Researcher: The target is the copper chaperone PCu(A)C from an unclassified Leucobacter: MLHLEHGWVRAGRDDVTGFFGTLHNSSGLEITVRGGRSPAANAVELHDIIQQHDGRKQMTQLANGITIPAQGSITLAPGGLHGMLIGLDHRLNDGERVQIALETNTAHVELTLTARRRPPTTSL

The starting binder is a nanobody: QVQLQESGGGLVQAGGSLRLSCAVSGITFSDSLMYWYRQAPGKQRELVAIIYSNGVEYYADSAKGRFTISRDNTKNTVYLQMDNLKPEDTAVYYCNAEYQGRDYWGQGTQVTVSS

Co-folded model of the target and the binder:
């Protein structure tokens, strides 16, 4: 079973925004999250940091998704591994509830996240 | 007062290059996330690139491989290097700073790519 703790989506963006939190896999099998769907956006993607040959670091869509070990967790954080909503159909207001269905190798996982205006973390 | 001022736009032939700059004042620039957006006539504004406070870069599909975002925290400036420009890149380009949960926008700079 997969669930998101401390989940939130960044409010105040027009076209693209991030969503964050800690995904816990409480099952005995690894779970792969490939992406998702949301009525609020054209696409839901997972992105991570990939170092280029010239030393620059780029946030890149993980087309094969992320794999969360059995009884493990993975953190989605600003400027690191995180989710993205692309092609928002409106600017998300602070306090607004946003539905995201994560698509996994087992079952869809429904999330309801609150949009929040948080400053970027200093680590990213 | 927070100010963002874009520069470097202009008219360029297809296949050419331009470098946009955005000078930022009134925030702690090194703690900000910097964005480039563009808006073509009759279209919605779209994301081009992001550079995070730690220098990590993100590119929309339309920009990958041709555009490079960078920042210089000593000059409080974000850049967009645009190579192999196409007529479809014609737009007003905007920089945006996200700082402490607030957005600040520049006034934009016109980029026109002739065929």
């Amino acid at each position: 079973m997969l669930h998101l703790e401390h989940g939130w989506v960044r409010a105040g963006r027009d076209d693209v925004t991030g969503f964050f939190g800690t995904l816990h896999n409480s099952s005995g099998l690894e779970i792969t999250v490939r992406g998702g769907r949301s009525p609020a956006a054209n696409a839901v993607e997972l992105h991570d940091i990939i170092q280029q040959h010239d030393g620059r670091k780029q946030m890149t869509q993980l087309a094969n998704g992320i794999t969360i070990p059995a009884q493990g967790s993975i953190t989605l954080a600003p400027g690191g591994l995180h989710g993205m909503l692309i092609g928002l159909d409106h600017r998300l207001n602070d306090g607004e509830r946003v539905q995201i269905a994560l698509e996994t190798n087992t079952a869809h996982v429904e999330l309801t996240l609150t949009a929040r205006r948080r400053p970027p973390t200093t680590s990213l | 007062q927070v100010q963002l001022q874009e520069s470097g736009g202009g008219l360029v032939q297809a296949g050419g290059s331009l470098r946009l700059s955005c000078a930022v004042s009134g925030i702690t620039f090194s703690d900000s996330l910097m964005y480039w957006y563009r808006q073509a006539p009759g279209k919605q504004r779209e994301l081009v690139a992001i550079i995070y406070s730690n220098g990590v870069e993100y590119y929309a599909d339309s920009a990958k491989g041709r555009f490079t975002i960078s920042r210089d925290n000593t000059k409080n400036t974000v850049y967009l290097q645009m190579d192999n420009l196409k007529p479809e890149d014609t737009a007003v380009y905007y920089c945006n700073a996200e700082y402490q949960g607030r957005d600040y926008w520049g006034q934009g700079t016109q980029v026109t790519v002739s065929s």

Where does it sit?

Modeller: Its CDR2 pairs backbone to backbone with the target strand spanning Arg56 to Met59, while framework and CDR3 residues meet a charged patch around target Arg13. Numbering is sequential along each chain, without an antibody scheme. All structures and outcomes here are computed, and none has experimental confirmation.

Researcher: Binder Tyr52 rests on target Met59, Gly55 grazes target Lys57, and Val56 lies against target Ile49 and Lys57 to Met59. Could Y52L+G55Q+V56E boost affinity?

Modeller: No, predicted binding falls sharply, and no reliable pose emerges. Putting a charge against target Ile49 and Met59 may be costly, but the three mutations are not separated.

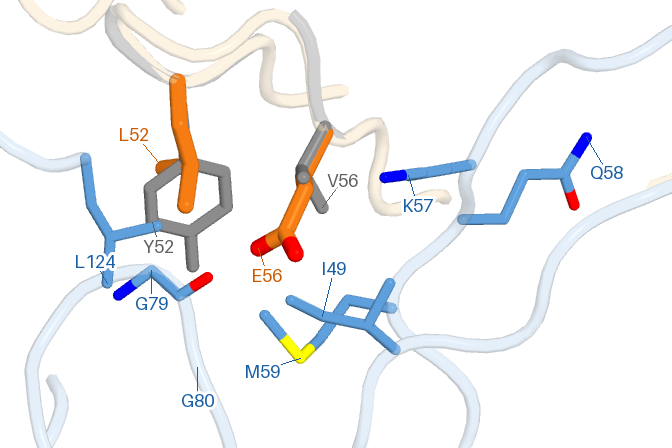
V56E and Y52L are laid onto the parent's pose near target Ile49 and Met59, with old side chains gray, new ones orange and target residues blue. Throughout, dashed lines are the polar contacts of just the one model drawn; the description keeps to bonds found in a majority of the models.

Researcher: Binder Tyr52 and Tyr58 share target Met59, Tyr58 also covers target His47 and Met84, and Gln100 has no steady partner. Would Y52T+Y58L+Q100Y disrupt binding?

Modeller: Yes, it is predicted to weaken. Thr52 reaches target Thr122 and Tyr100 target Pro120, but Leu58 keeps only Met59. Losing the broad ring at 58 may outweigh those gains.

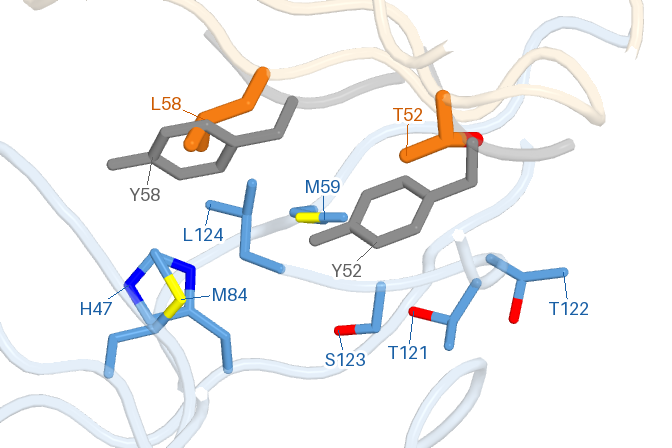
Y58L and Y52T appear with target His47, Met59, Met84 and Thr122.

Researcher: Binder Glu57 forms a salt bridge with target Arg56 and backbone hydrogen bonds with target Lys57 and Met59. Would switching to E57Y improve our hit?

Modeller: Yes, a predicted improvement, and this becomes the parent sequence. Tyr57 keeps the backbone bonds and lies along target Arg56, Lys57 and Gln58, while the backbone of binder Ile69 gains a hydrogen bond to Arg56. Packing along this strand seems worth more than the salt bridge.

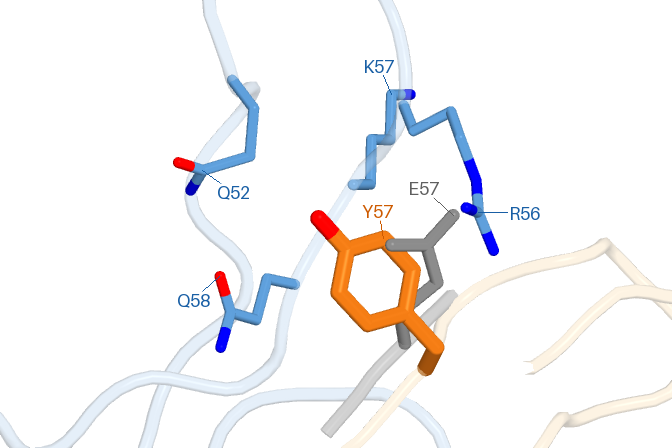
E57Y is shown beside target Arg56, Lys57 and Gln58.

Researcher: Binder Ile51 only brushes target Arg56. Could I51L strengthen binding?

Modeller: No, predicted binding drops steeply. Leu51 still just brushes Arg56, while binder Val56 loses target Lys57 and binder Asp103 loses a salt bridge to target Arg117. Its own contacts don't explain this; isoleucine may support the shape of CDR2.

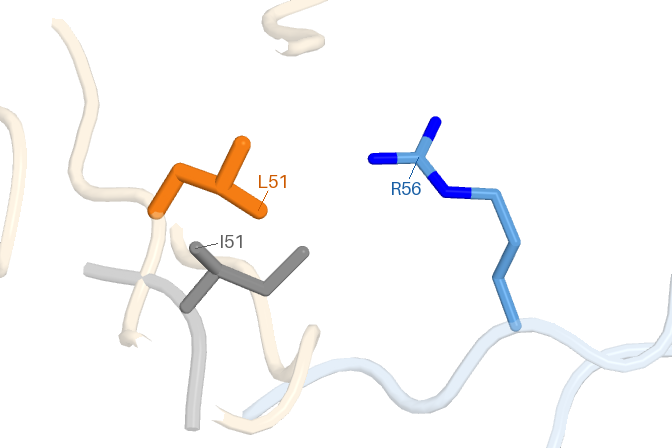
I51L is shown near target Arg56.

Researcher: Binder Tyr57 covers target Arg56 to Gln58. Would Y57I disrupt binding?

Modeller: Yes, modelled binding suffers. Ile57 retains the backbone pairing but loses that packing, and binder Ile69 loses its bond to Arg56. In this parent, the ring appears to supply useful surface.

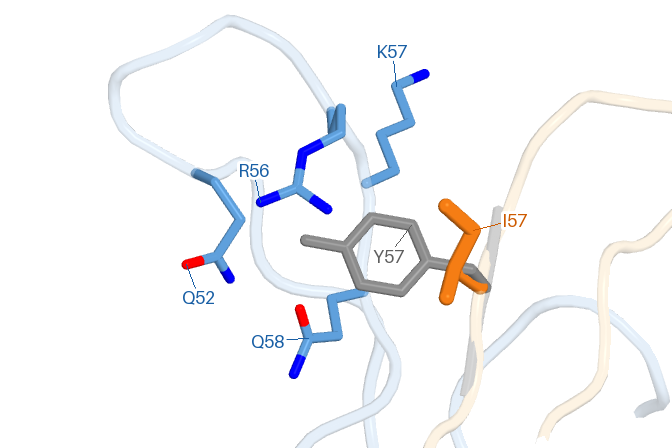
Y57I appears alongside target Arg56, Lys57 and Gln58.

Researcher: Binder Gly101 scarcely reaches target Arg117 and Arg118. Would the G101L candidate improve on the parent sequence?

Modeller: Yes, it is predicted to, and it is carried forward. Leu101 leans on target Arg118, although binder Asp103 loses its salt bridge to Arg117. A side chain here probably helps by reaching arginines that glycine leaves mostly untouched.

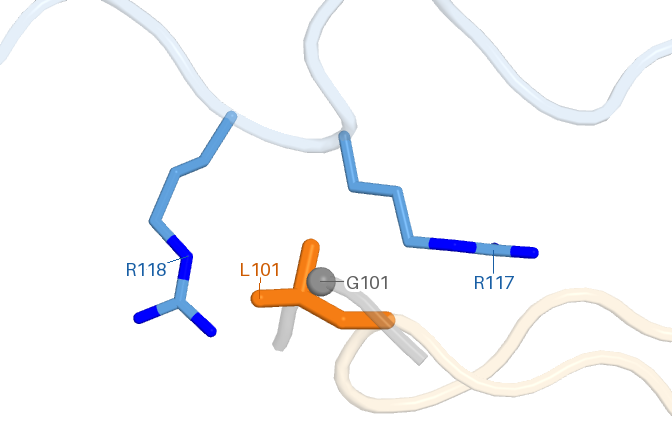
G101L is shown with target Arg117 and Arg118.

Researcher: Binder Glu98 forms salt bridges with target Arg10 and Arg13. Could E98D boost affinity?

Modeller: No, a large loss is predicted. Asp98 hardly reaches either arginine, and binder Tyr37 and Leu47 lose contacts with target Asp14 and Asp15. The charge is unchanged, so being one methylene shorter is the likely problem.

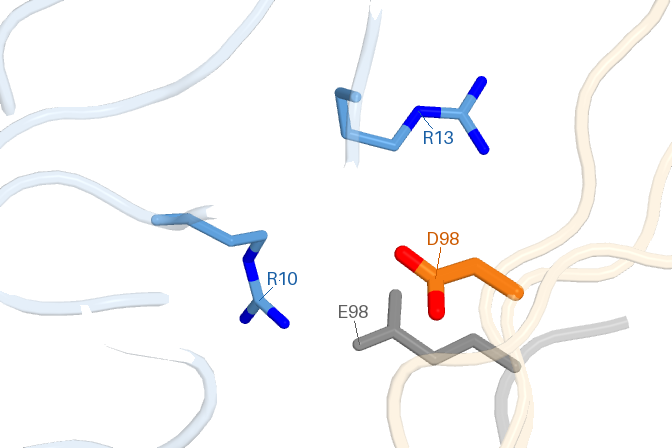
E98D appears with target Arg10 and Arg13.

Researcher: Binder Tyr57 lines the target strand, Leu101 meets target Arg118, and Asp103 now only skims target Arg13 and Arg117. Would Y57F+L101D+D103T disrupt binding?

Modeller: No, it enhances predicted binding and becomes the parent sequence. Phe57 keeps the strand contacts, Asp101 forms a salt bridge with target Arg117, and Thr103 grazes target Asp14 and Arg91. The pose shifts: binder Asp31 and Leu33 engage Thr122 in the target's tail, and Leu33 meets target Arg13 as binder Tyr35 and Tyr37 release it. The charge pair and tail contacts may both help, but no single mutation can take the credit.

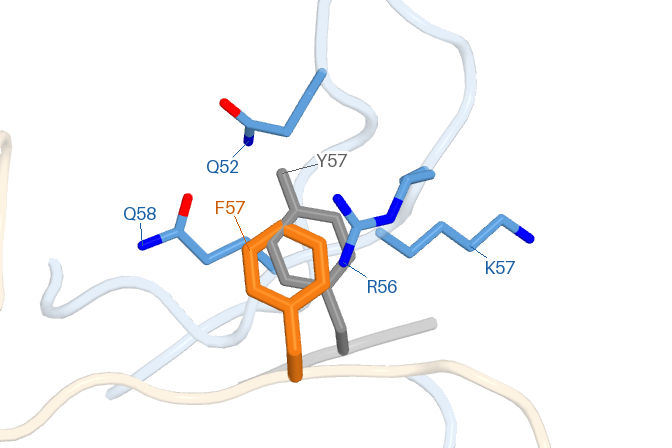
Y57F is shown beside target Arg56, Lys57 and Gln58.

Researcher: So binder Leu33 touches target Arg13 and Thr122, Phe57 lines the strand, and Asp101 pairs with target Arg117. Would moving to L33D+F57E+D101G improve our hit?

Modeller: No, a predicted setback. Asp33 and Glu57 form salt bridges with target Arg13 and Arg56 respectively, but Gly101 gives up the one to Arg117, and contacts with target Thr122 to Leu124 disappear. The new charge pairs apparently cannot repay those losses.

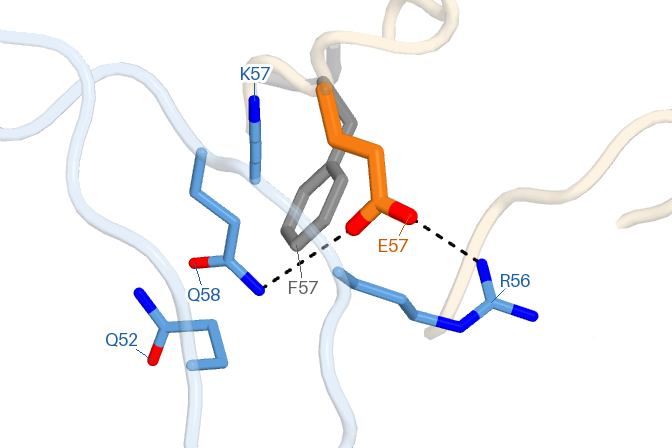
F57E appears with target Gln52 and Arg56 to Gln58.

Researcher: Binder Asn54 lightly touches target Ser123. Could changing it along with those Leu33 and Phe57 contacts, as L33I+N54S+F57L, boost binding?

Modeller: No, binding is expected to decline. Ile33 only grazes target Arg13, Ser54 has no steady partner, and Leu57 stops packing against target Lys57. Binder Asp31 and Ser53 lose their hydrogen bonds to target Thr122, so a looser tail may contribute.

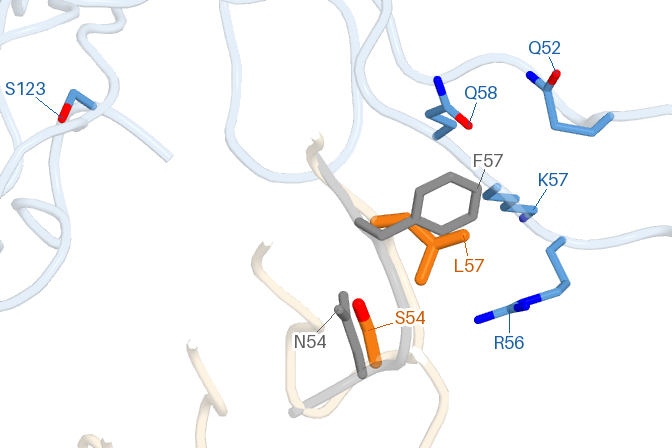
F57L and N54S are shown with target Arg56 to Gln58 and Ser123.

Researcher: Binder Phe57 spans target Arg56 to Gln58. Would F57V alone disrupt binding?

Modeller: No, predicted binding looks about level, and the parent sequence keeps Phe57. Val57 retains the backbone pairing and packs against target Gln58 only. The ring thus seems dispensable in this parent; the contacts don't explain why isoleucine fares worse in the earlier one.

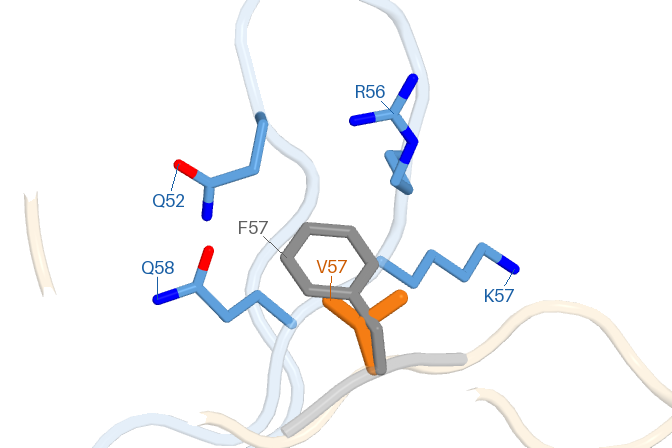
F57V appears beside target Arg56, Lys57 and Gln58.

Researcher: Binder Leu33 sits against target Arg13 and Thr122. Would L33D by itself give a better binder?

Modeller: No, the prediction is a step back. Asp33 gains a salt bridge to Arg13, but binder Asp31 loses target Thr122, and binder Tyr52 loses target Ser123 and Leu124. Leucine probably helps seat the tail in a way that a short, charged side chain cannot.

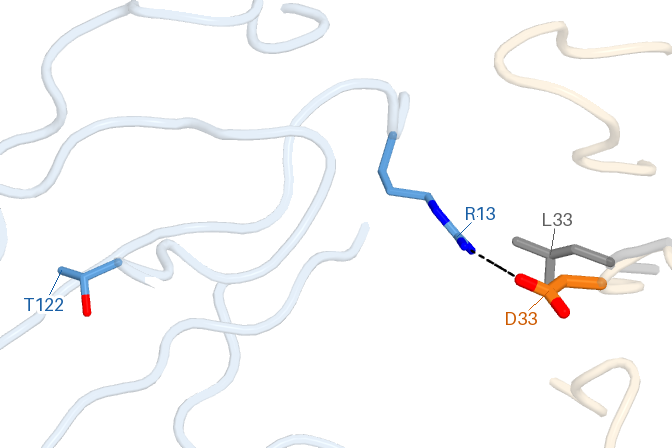
L33D is shown with target Arg13 and Thr122.

Researcher: Binder Tyr58 nestles against target Val16, His47, Met59 and Met84, with Leu33 at the tail and Phe57 on the strand. Could L33Q+F57R+Y58I raise affinity?

Modeller: No, computed binding is far poorer, with no dependable pose. Arginine may be repelled by target Arg56 and Lys57, and isoleucine may cover less than tyrosine, but neither effect is isolated.

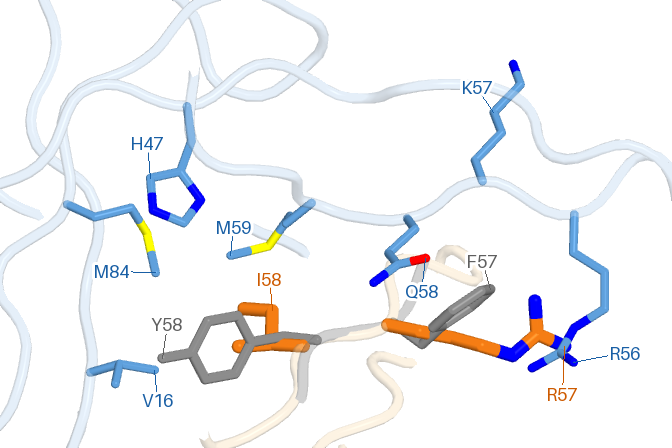
Y58I and F57R are laid onto the parent's pose near target His47, Arg56, Met59 and Met84.

Researcher: Binder Gly55 makes only glancing contact with target Lys57. Would G55S disrupt binding?

Modeller: Yes, severely in the prediction, and the complex has no settled arrangement. Glycine allows backbone angles that other residues disfavor, and the CDR2 turn may depend on that.

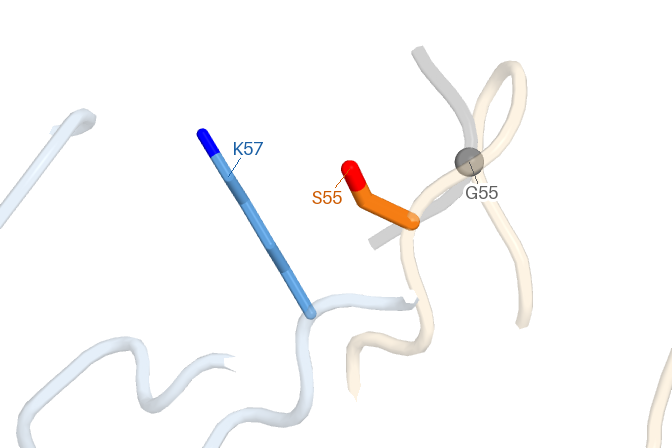
G55S is laid onto the parent's pose near target Lys57.

Researcher: Binder Val56 fits against target Ile49, Lys57 and Met59. Would swapping the parent sequence for V56F improve our hit?

Modeller: No, a major predicted setback, leaving no trustworthy contacts to read. Phenylalanine is also hydrophobic, so its bulk is the likely trouble.

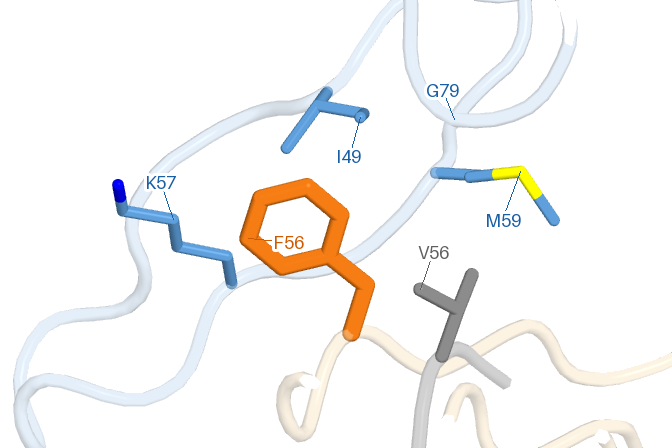
V56F appears with target Ile49, Lys57 and Met59.

Researcher: Binder Tyr59 rests on target Gln58, Phe57 lines the same strand, and Leu33 touches target Arg13 and Thr122. Could L33V+F57L+Y59G boost binding?

Modeller: No, it is expected to reduce binding greatly. Leu57 keeps the backbone pairing, but Val33 and Gly59 hardly reach the target, and binder Asp31 and Ser53 lose their bonds to Thr122. Trimming side chains at both strand and tail probably removes too much support.

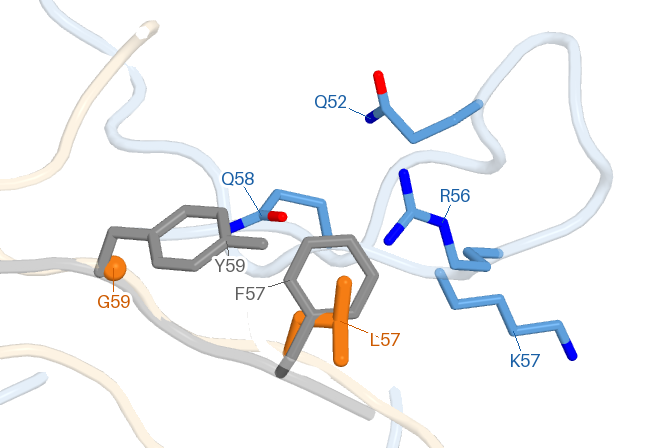
F57L and Y59G are shown with target Arg56, Lys57 and Gln58.

Researcher: Returning to binder Val56, beside target Ile49, Lys57 and Met59, would V56Y disrupt binding?

Modeller: Yes, modelled binding deteriorates sharply, and the placement is uncertain. As with phenylalanine, the space seems too tight for a ring.

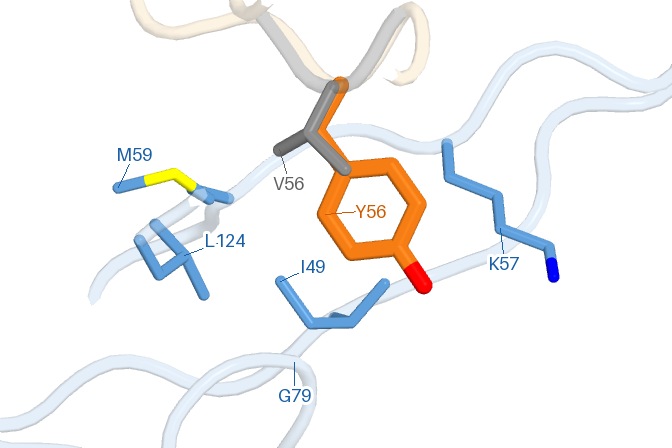
V56Y appears with target Ile49, Lys57, Met59 and Leu124.

Researcher: Binder Gly55 skims target Lys57, Tyr59 contacts target Gln58, and Thr103 grazes target Asp14 and Arg91. Would G55V+Y59F+T103V be a better candidate?

Modeller: No, it is predicted to be far worse and yields no reliable pose. Losing the glycine could be enough, given G55S, so the other two mutations cannot be judged.

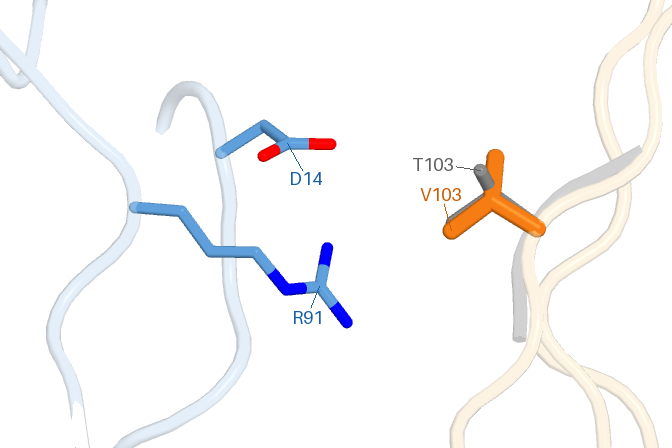
T103V is laid onto the parent's pose near target Asp14 and Arg91.

Researcher: The backbone of binder Asp31 hydrogen-bonds to target Thr122. Could D31P increase affinity?

Modeller: No, predicted affinity falls markedly. Pro31 has no lasting target contact, and binder Leu33, Tyr52 and Ser53 each lose a contact with the tail. Proline restricts the backbone and lacks an amide hydrogen, so it may distort this part of CDR1.

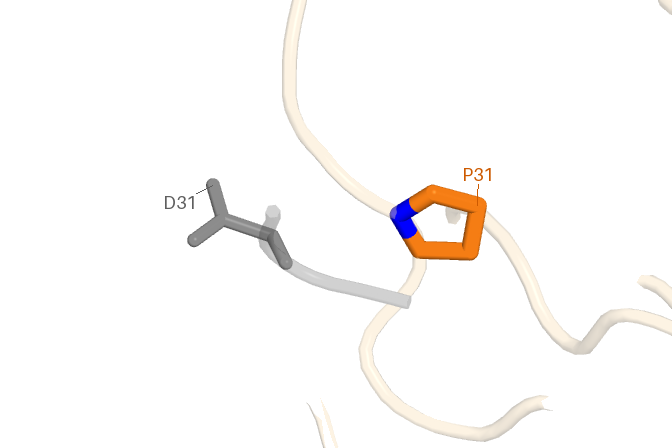
D31P is shown with the old binder laid onto the new pose and no target residue close enough to draw.

Researcher: Which design comes out best overall?

Modeller: The one carrying E57F+G101D+D103T relative to the start. It is predicted to bind far better, and its interface is modelled with confidence: QVQLQESGGGLVQAGGSLRLSCAVSGITFSDSLMYWYRQAPGKQRELVAIIYSNGVFYYADSAKGRFTISRDNTKNTVYLQMDNLKPEDTAVYYCNAEYQDRTYWGQGTQVTVSS

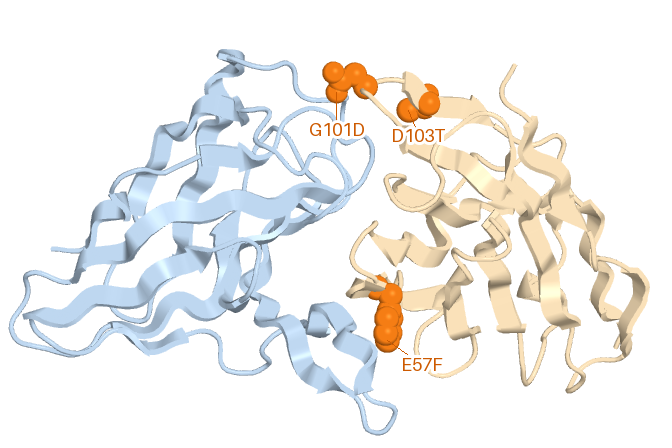
The final complex shows the target in pale blue, the binder in pale orange and the side chains changed by E57F+G101D+D103T as orange spheres.

Researcher: What does this target want from a binder?

Modeller: The predictions favor a CDR2 whose backbone pairs with target Lys57 and Met59. On the binder, that goes with Ile51, glycine at 55, compact valine at 56 and an uncharged packing residue at 57, where aromatics do well and valine can suffice. Tyr58 and Tyr59 supply broad neighboring contacts, though neither is changed alone.

They also favor holding the target's tail through binder Asp31, Leu33, Tyr52 and Ser53, and offering acidic CDR3 side chains to its arginines: in the final pose, binder Glu98 pairs with target Arg91 and binder Asp101 with target Arg117. They disfavor leucine at 51, a side chain at 55, rings at 56, proline at 31, a shorter acid at 98, and trading packing for a salt bridge at 33 or 57.